Designing a nanobody against a DUF6078 family protein from Bacteroidaceae

Target sequence: MMTVSFDYSQVPTFFVHCFNSDCPLADSCLRRLAANQVTARQKVIQTINPAVWPAQETQAQCPHFLPMKPIRLAWGMRNALNLMPHQQAQGIIRALNRMYSRPTLHRIMVCQREIPPREQVQIEALFRRYEWTGEHPFDRIEWQYDFHG

Starting nanobody, numbered sequentially along the chain: QVQLQESGGGLVQAGGSLRLSCAASGNTSNIINVGWYRQAPGKERELVASIYPFGMLIYADSVKGRFTISRDNAKNTVYLQMNSLKPEDTAVYYCAALEGENFGSVIPREEEYKYWGQGTQVTVSS

Here is the predicted structure of the unmutated complex.
Amino acid sequence: MMTVSFDYSQVPTFFVHCFNSDCPLADSCLRRLAANQVTARQKVIQTINPAVWPAQETQAQCPHFLPMKPIRLAWGMRNALNLMPHQQAQGIIRALNRMYSRPTLHRIMVCQREIPPREQVQIEALFRRYEWTGEHPFDRIEWQYDFHG
Amino acid sequence: QVQLQESGGGLVQAGGSLRLSCAASGNTSNIINVGWYRQAPGKERELVASIYPFGMLIYADSVKGRFTISRDNAKNTVYLQMNSLKPEDTAVYYCAALEGENFGSVIPREEEYKYWGQGTQVTVSS
């Protein structure tokens, strides 16, 4: 009925695959989906050791599971801060300095450190507290698969 | 908050080609999948192709090898290149967009798509 095509060139060389054909999570697991796309062109493949595959009754709790679901990553928030009144922007910056070390906040502001989903929720709530009305306060949004697990 | 506009439909002879475009406007930052559906007269609407980030593509077996879905991120536009068209490809084609929070499975279900275009007619004459 439907054919799934996955560009294997996007899979990092360090990525650990899974070849467990009996897994009930196979259709949503990035390791299993990548394994379906392996061809003879890949001479060496890293995989989860079959000896540590979960027992069938505990497969829903697989410790190696890596969801296919893309995750939202964000970068920077200088554009939003520049649009706000100075007093409110300073209030947000003071709150951010309580959430992060100064070096970490610097890397966030210059788009050298990603902002993962949990932190995005906290930052969005902070901006809303200071009456930000935009959809989000971030300079850039990217949806990525988490190949690093 | 997202608007989708299809274009590129029309009349074409069997064996011919068309390229459909789905231009997205509004806040697309949460869109993770764009799909093309089609509905022929008297039939249920069906998924033809869809695209996820990083080149994960889904095709109905009936169009595999003839249709190609692609994305131009700079233009916020998804394309459906339809080659070797057959009379049975005649339908209204709709684009639809799925937000990350509505993700359920790799092969999307129709109810997971939040935004829909108005459709564009494709007619393939014999």

All structures and binding effects described here are inferred by computation, not observed in experiments.

Design 1. Our model estimates that N27D and I58L together leave binding essentially unchanged relative to the parent, the best design so far and at this point the starting nanobody. In the binder's CDR1, Asn27 hydrogen-bonds to target Glu135, whereas Asp27 puts a negative charge beside that carboxylate. In CDR2, Leu58 keeps the isoleucine's contact with target Met2 and also reaches Val4, although binder Ala60 loses touch with Met2. Charge repulsion and extra packing may offset each other, or both may be minor. Neither mutation is kept.

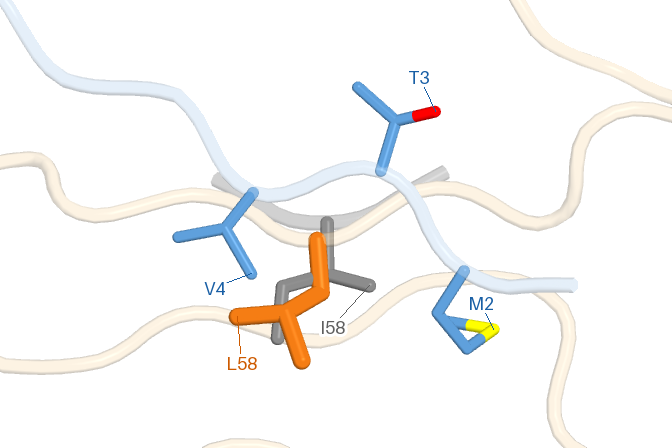
The I58L mutation near target Met2, Thr3 and Val4, with the old side chain in gray, the new one in orange and target residues in blue. Dashes in these pictures mark polar contacts in a single prediction; some don't hold up in repeat predictions, and the text doesn't count them.

Design 2. For this binder, Y52D with Y59D is predicted to hinder binding severely, and no reliable complex emerges. In the parent's CDR2, Tyr52 rests against target Met68, and Tyr59 forms a main-chain hydrogen bond with target Thr3. Aspartate is a poor partner for methionine's nonpolar side chain. It could still make the bond to Thr3, but it favors extended strands less than tyrosine does. Either mutation could be responsible, and the parent stands.

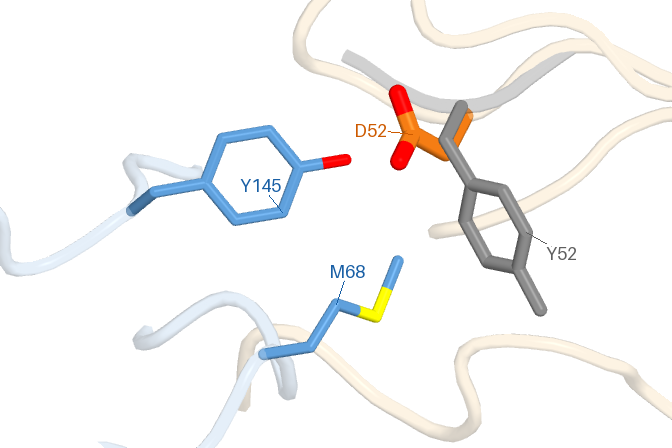
The Y52D mutation, laid onto the parent's pose, with target Met68 and Tyr145.

Design 3. Predicted affinity for the M56L, E112Q variant falls sharply, with no dependable binding arrangement. The binder's Met56, in CDR2, normally nestles among target Val4, Phe6, Met68 and Tyr145. Leucine is similarly hydrophobic, though branched and less flexible. Binder Glu112, in CDR3, has no consistent contact with the target, so any effect of removing its charge is probably indirect. These contacts do not explain so large a loss, and both mutations are dropped.

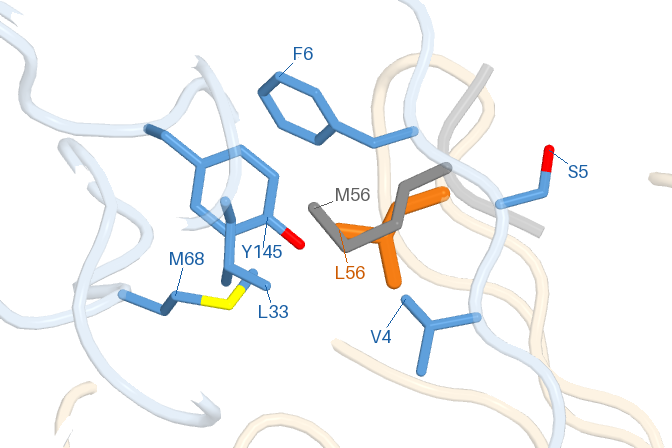
The M56L mutation among target Val4, Phe6, Leu33, Met68 and Tyr145.

Design 4. Our model estimates that Y52W plus P53I diminishes binding. In the binder's CDR2, Trp52 retains the contact with target Met68, and Ile53 lies against target Trp143 as the proline does. However, the hydrogen bond from the backbone of position 53 to target Tyr145 disappears. Neighboring binder Phe54 also shifts, trading its packing on target Gln10 for a backbone hydrogen bond and touching target Pro70. A larger ring and the loss of proline's rigidity may reshape the loop unfavorably. The parent is retained.

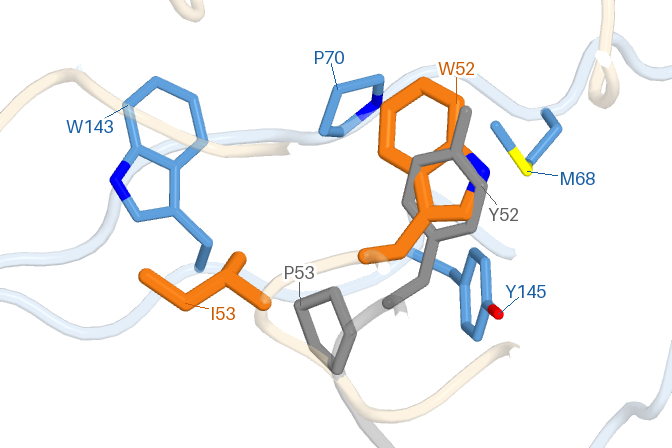
The P53I and Y52W mutations beside target Met68, Pro70, Trp143 and Tyr145.

Design 5. For this binder, G55V with M56L is predicted to be roughly binding-neutral. Like the glycine it replaces, binder Val55 only grazes target Ser5, Phe6 and Asp7, and it now brushes Gln10 too. Leu56 touches the same hydrophobic cluster as methionine, although binder Tyr52 and Phe103 slip off target Met68 and Pro53 loses its bond to target Tyr145. Leucine can therefore fit at position 56, which suggests that E112Q contributes to the loss in design 3, or that Val55 compensates here. Neither mutation is adopted.

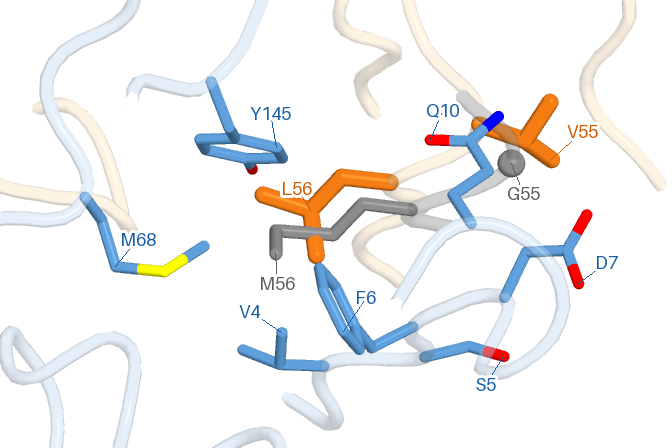
The M56L and G55V mutations with target Val4, Ser5, Phe6, Asp7, Gln10, Met68 and Tyr145.

Design 6. Predicted affinity for the L57V, G100A variant goes up. Binder Val57 preserves the main-chain hydrogen bond to target Ser5, and its β-branched side chain is well suited to pairing with a target strand. In CDR3, Gly100 only skims target Lys69 and Trp143, whereas the methyl group of Ala100 packs against the tryptophan. A steadier strand, added nonpolar contact or both could account for the gain. This design becomes the parent.

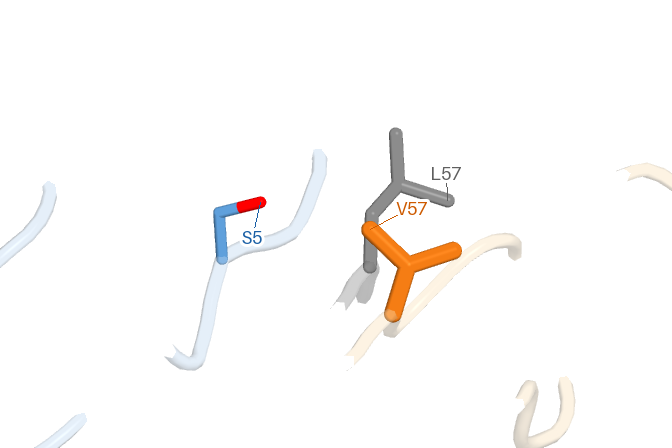
The L57V mutation beside target Ser5.

Design 7. Our model estimates that I58Y and V106S together greatly diminish binding, leaving no trustworthy pose. In the parent, Ile58 covers target Met2 and Val4, while Val106 in CDR3 lies against target Val4 and Met68. Tyrosine may be too bulky for the first site, and serine offers little nonpolar surface to the second. Both mutations alter the packing around target Val4, so their effects cannot be separated. They are discarded.

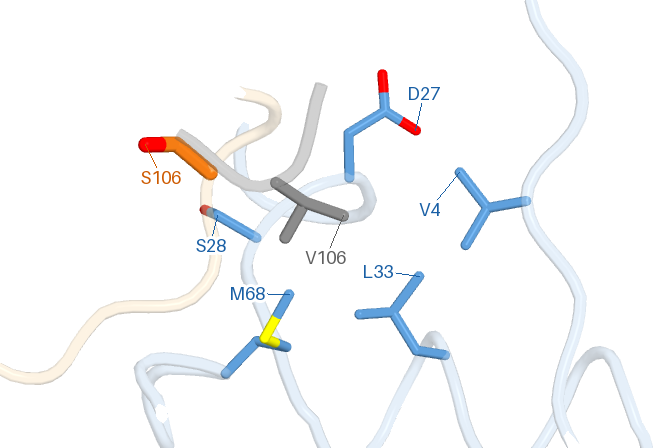
The V106S mutation, laid onto the parent's pose, with target Val4, Asp27, Ser28, Leu33 and Met68.

Design 8. For this binder, F54L with I107R is expected to hinder binding strongly, and the model cannot settle on a complex. The parent's Phe54 lies against target Gln10, Gln144 and Tyr145, and its Ile107, in CDR3, against target Met2 and Val4. Leucine removes an aromatic ring but stays nonpolar. Arginine brings a charge to a hydrophobic patch, making it the likelier culprit on chemical grounds, though it is not tested alone. The parent is unchanged.

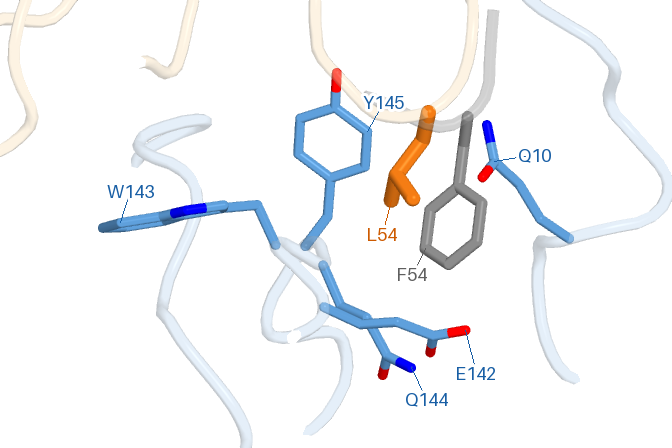
The F54L mutation, laid onto the parent's pose, with target Gln10, Glu142, Trp143, Gln144 and Tyr145.

Design 9. Predicted affinity for the N27Y, V57N variant stays about the same. Binder Tyr27 sits against target Glu135 as the asparagine does, and Asn57 keeps the main-chain bond to target Ser5, which needs no particular side chain. In CDR1, Thr28 and Ser29 gain hydrogen bonds to target Glu135, and Ser29 also bonds to target Arg72. Meanwhile, binder Pro53, Phe54 and Ile58 lose contacts with target Tyr145, Gln10 and Val4, respectively. The gains and losses may balance, and the mutations are not kept.

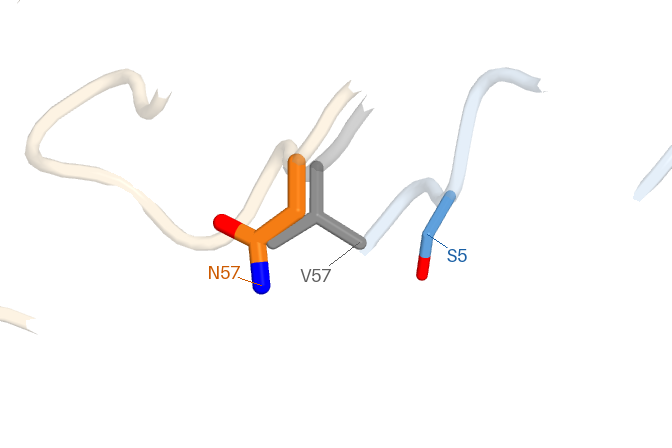
The V57N mutation beside target Ser5.

Design 10. Our model estimates that N27Y combined with V106R diminishes binding substantially. Binder Tyr27 again rests on target Glu135. Arg106 still touches target Val4 and Met68, and it adds a salt bridge and a hydrogen bond with the target's Asp27. Elsewhere, binder Tyr52 comes away from Met68, and Pro53 and Phe54 lose the same contacts as in design 9. Because N27Y is tolerated in that design, suspicion falls on V106R. The salt bridge may not repay the cost of fitting a long, charged side chain into a nonpolar site. The parent stays.

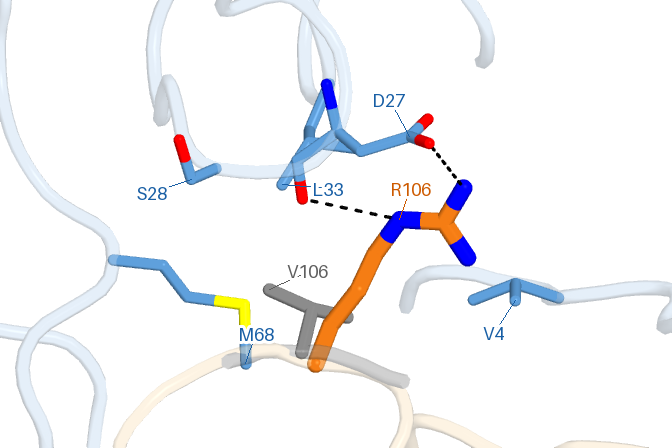
The V106R mutation with target Val4, Asp27, Ser28, Leu33 and Met68.

Design 11. For this binder, M56Y with Y59E is predicted to be very damaging, and no convincing complex forms. A rigid tyrosine ring at binder position 56 may not fit among target Val4, Phe6, Met68 and Tyr145, where methionine and leucine can. Glu59 again puts an acid at the binder position that pairs with target Thr3. This echoes design 2, although each acid arrives with a second mutation that could explain the loss. Neither mutation is carried forward.

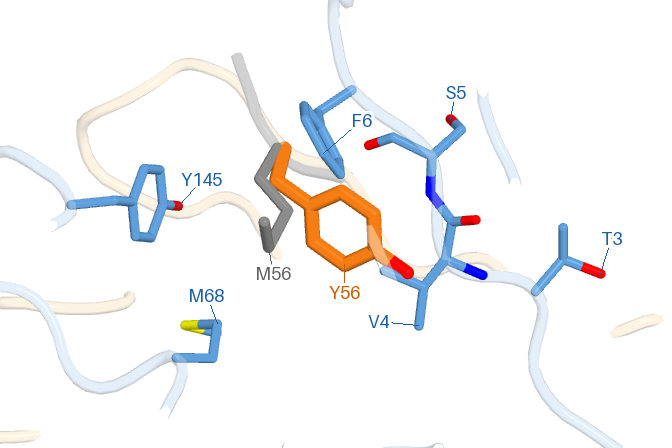
The M56Y mutation, laid onto the parent's pose, with target Thr3, Val4, Ser5, Phe6, Met68 and Tyr145.

Design 12. Predicted affinity for the N30K, Y52L variant goes down. The parent's Asn30, in CDR1, hydrogen-bonds to target Arg72, but lysine, which shares arginine's positive charge, loses that bond and only brushes target Glu135 and Trp143. Binder Leu52 gives up the tyrosine's contact with target Met68 and scarcely reaches Tyr145. Binder Ser29 gains hydrogen bonds to Arg72 and Glu135, Pro53 trades its bond to Tyr145 for packing, and Phe103 leaves target Lys69. The new contacts apparently fail to make up for those lost, so the parent is retained.

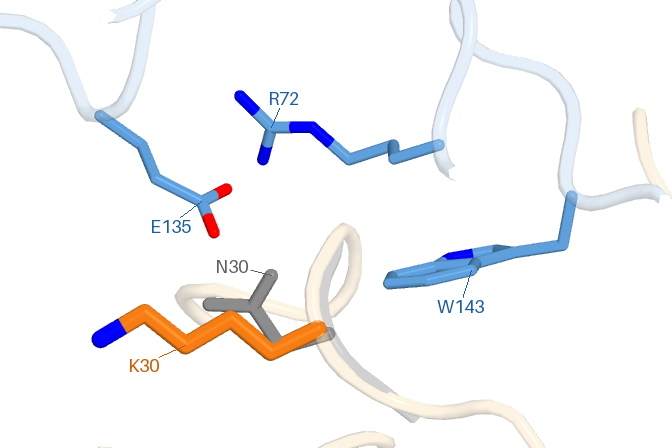
The N30K mutation near target Arg72, Glu135 and Trp143.

Design 13. Our model estimates that S29D and F54D together sharply diminish binding, with no credible docked structure. The parent's Ser29 bonds to target Trp143 through its backbone, while Phe54 lies against target Gln10, Gln144 and Tyr145. The aspartates bring negative charge toward a stretch of the target that already carries Glu135 and Glu142. Repulsion, or the cost of stripping water from a carboxylate, may explain the result. Both mutations are dropped.

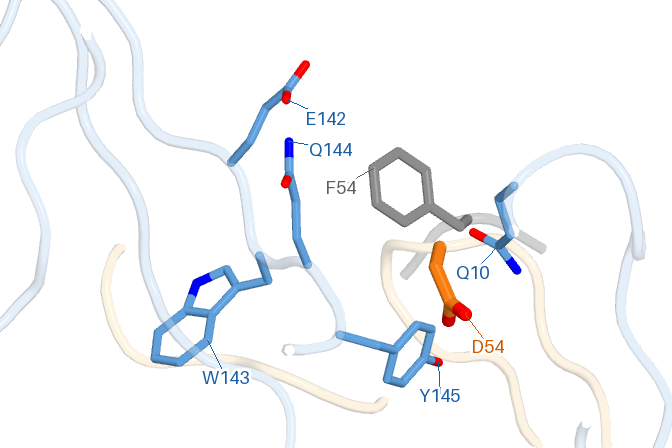
The F54D mutation, laid onto the parent's pose, with target Gln10, Glu142, Trp143, Gln144 and Tyr145.

Design 14. For this binder, I32F with F54G is predicted to help binding greatly. In CDR1, Ile32 touches only target Pro70 and Trp143, whereas Phe32 also reaches Met68, Gln144 and Tyr145. Binder Gly54 gives up the old ring's packing and makes a backbone hydrogen bond to target Gln10. In effect, an aromatic ring moves from CDR2 to CDR1, and the glycine may make room for it, though neither mutation is tested alone. Binder Asn30 switches its hydrogen bond from target Arg72 to Trp143, Val106 reaches target Leu33, and Ile107 reaches target Asp27. The backbone bonds from binder Ser29 and Pro53 are lost. This design becomes the parent.

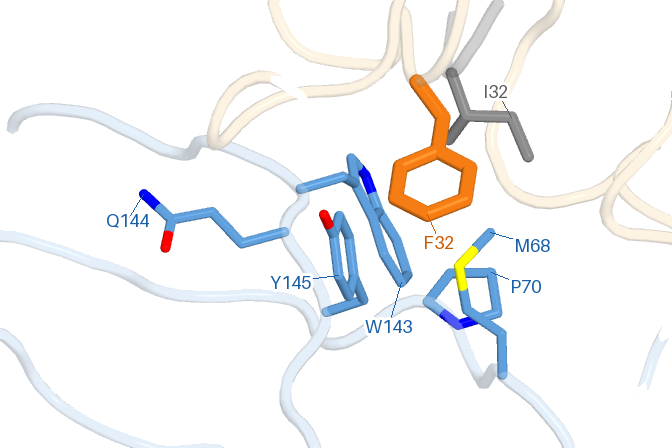
The I32F mutation with target Met68, Pro70, Trp143, Gln144 and Tyr145.

Design 15. Predicted affinity for the G54Y, V57L variant goes down. Binder Tyr54 replaces the glycine's backbone bond to target Gln10 with packing on Gln10, Gln144 and Tyr145 and a hydrogen bond to Gln144. Binder Pro53 regains its bond to Tyr145. Leu57 keeps the main-chain bond to target Ser5 but loses the packing that valine makes there in this parent. The added contacts bring no net benefit, perhaps because Tyr54 competes with binder Phe32 for the same surface, or because leucine suits the strand less well. The parent stands.

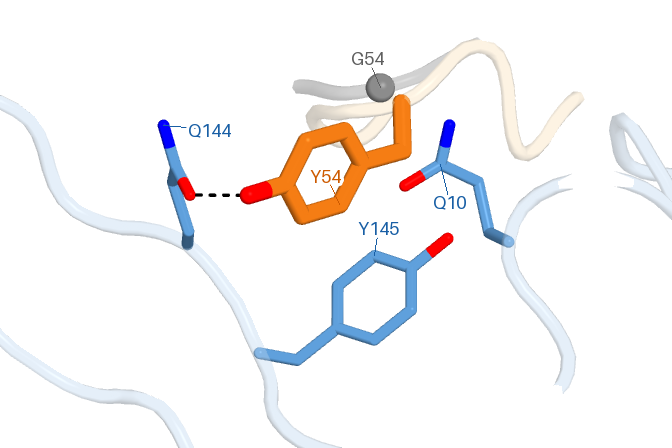
The G54Y mutation beside target Gln10, Gln144 and Tyr145.

Design 16. Our model estimates that G55R plus I58M diminishes binding by a large margin. Where the binder's glycine hardly meets the target, Arg55 forms a salt bridge with target Asp7, and Met58 keeps the isoleucine's contacts with target Met2 and Val4. Binder Asn27 and Ser29 gain hydrogen bonds to target Glu135, and Ser29 also to Trp143. However, binder Asn30 loses its bond to Trp143, Phe32 leaves target Gln144, and Ala60 leaves target Met2. The binder may shift out of its favored seating, although the contacts do not fully explain the size of the loss. Neither mutation is kept.

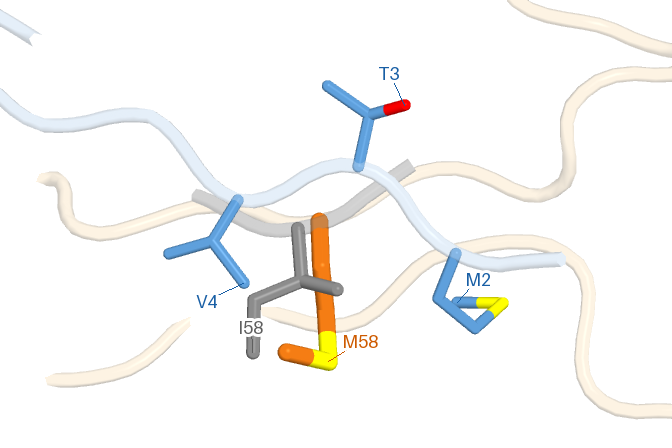
The I58M mutation near target Met2, Thr3 and Val4.

The best design overall is design 14, which carries I32F, F54G, L57V and G100A. It has a confidently modelled interface and is predicted to bind far better than the starting nanobody.

Final sequence: QVQLQESGGGLVQAGGSLRLSCAASGNTSNIFNVGWYRQAPGKERELVASIYPGGMVIYADSVKGRFTISRDNAKNTVYLQMNSLKPEDTAVYYCAALEAENFGSVIPREEEYKYWGQGTQVTVSS

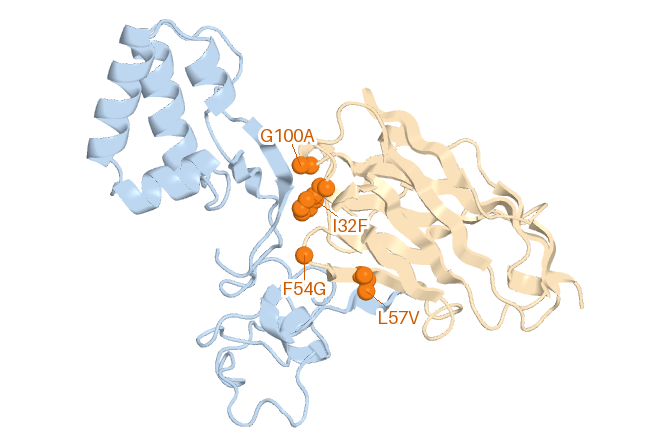
The whole final complex, with the target in pale blue, the binder in pale orange and the side chains that differ from the start as orange spheres.

For this target, the predictions favor a binder that pairs with the N-terminal strand and covers the nonpolar surfaces nearby. Binder positions 57, 59 and 61 make main-chain bonds to target Ser5, Thr3 and Met1, with valine, tyrosine and aspartate there in the best design. Aliphatic side chains suit binder positions 58, 106 and 107 around target Met2 and Val4. Methionine, or possibly leucine, suits position 56 among target Val4, Phe6, Met68 and Tyr145. Around target Met68, Pro70 and Trp143 to Tyr145, the favored binder combination is Phe32 with Gly54, supported by Tyr52, Pro53, Ala100, Phe103 and a hydrogen bond from Asn30. Binder position 27 appears tolerant.

Because the mutations come in pairs, the warnings are tentative. The predictions disfavor acids at binder positions 29, 52, 54 and 59, arginine at 55, 106 and 107, serine at 106, tyrosine at 56 and 58, and a second ring at 54 once Phe32 is present. Both designs that add a salt bridge are predicted to bind much worse, so well-fitted nonpolar packing appears more valuable here than new charge pairs.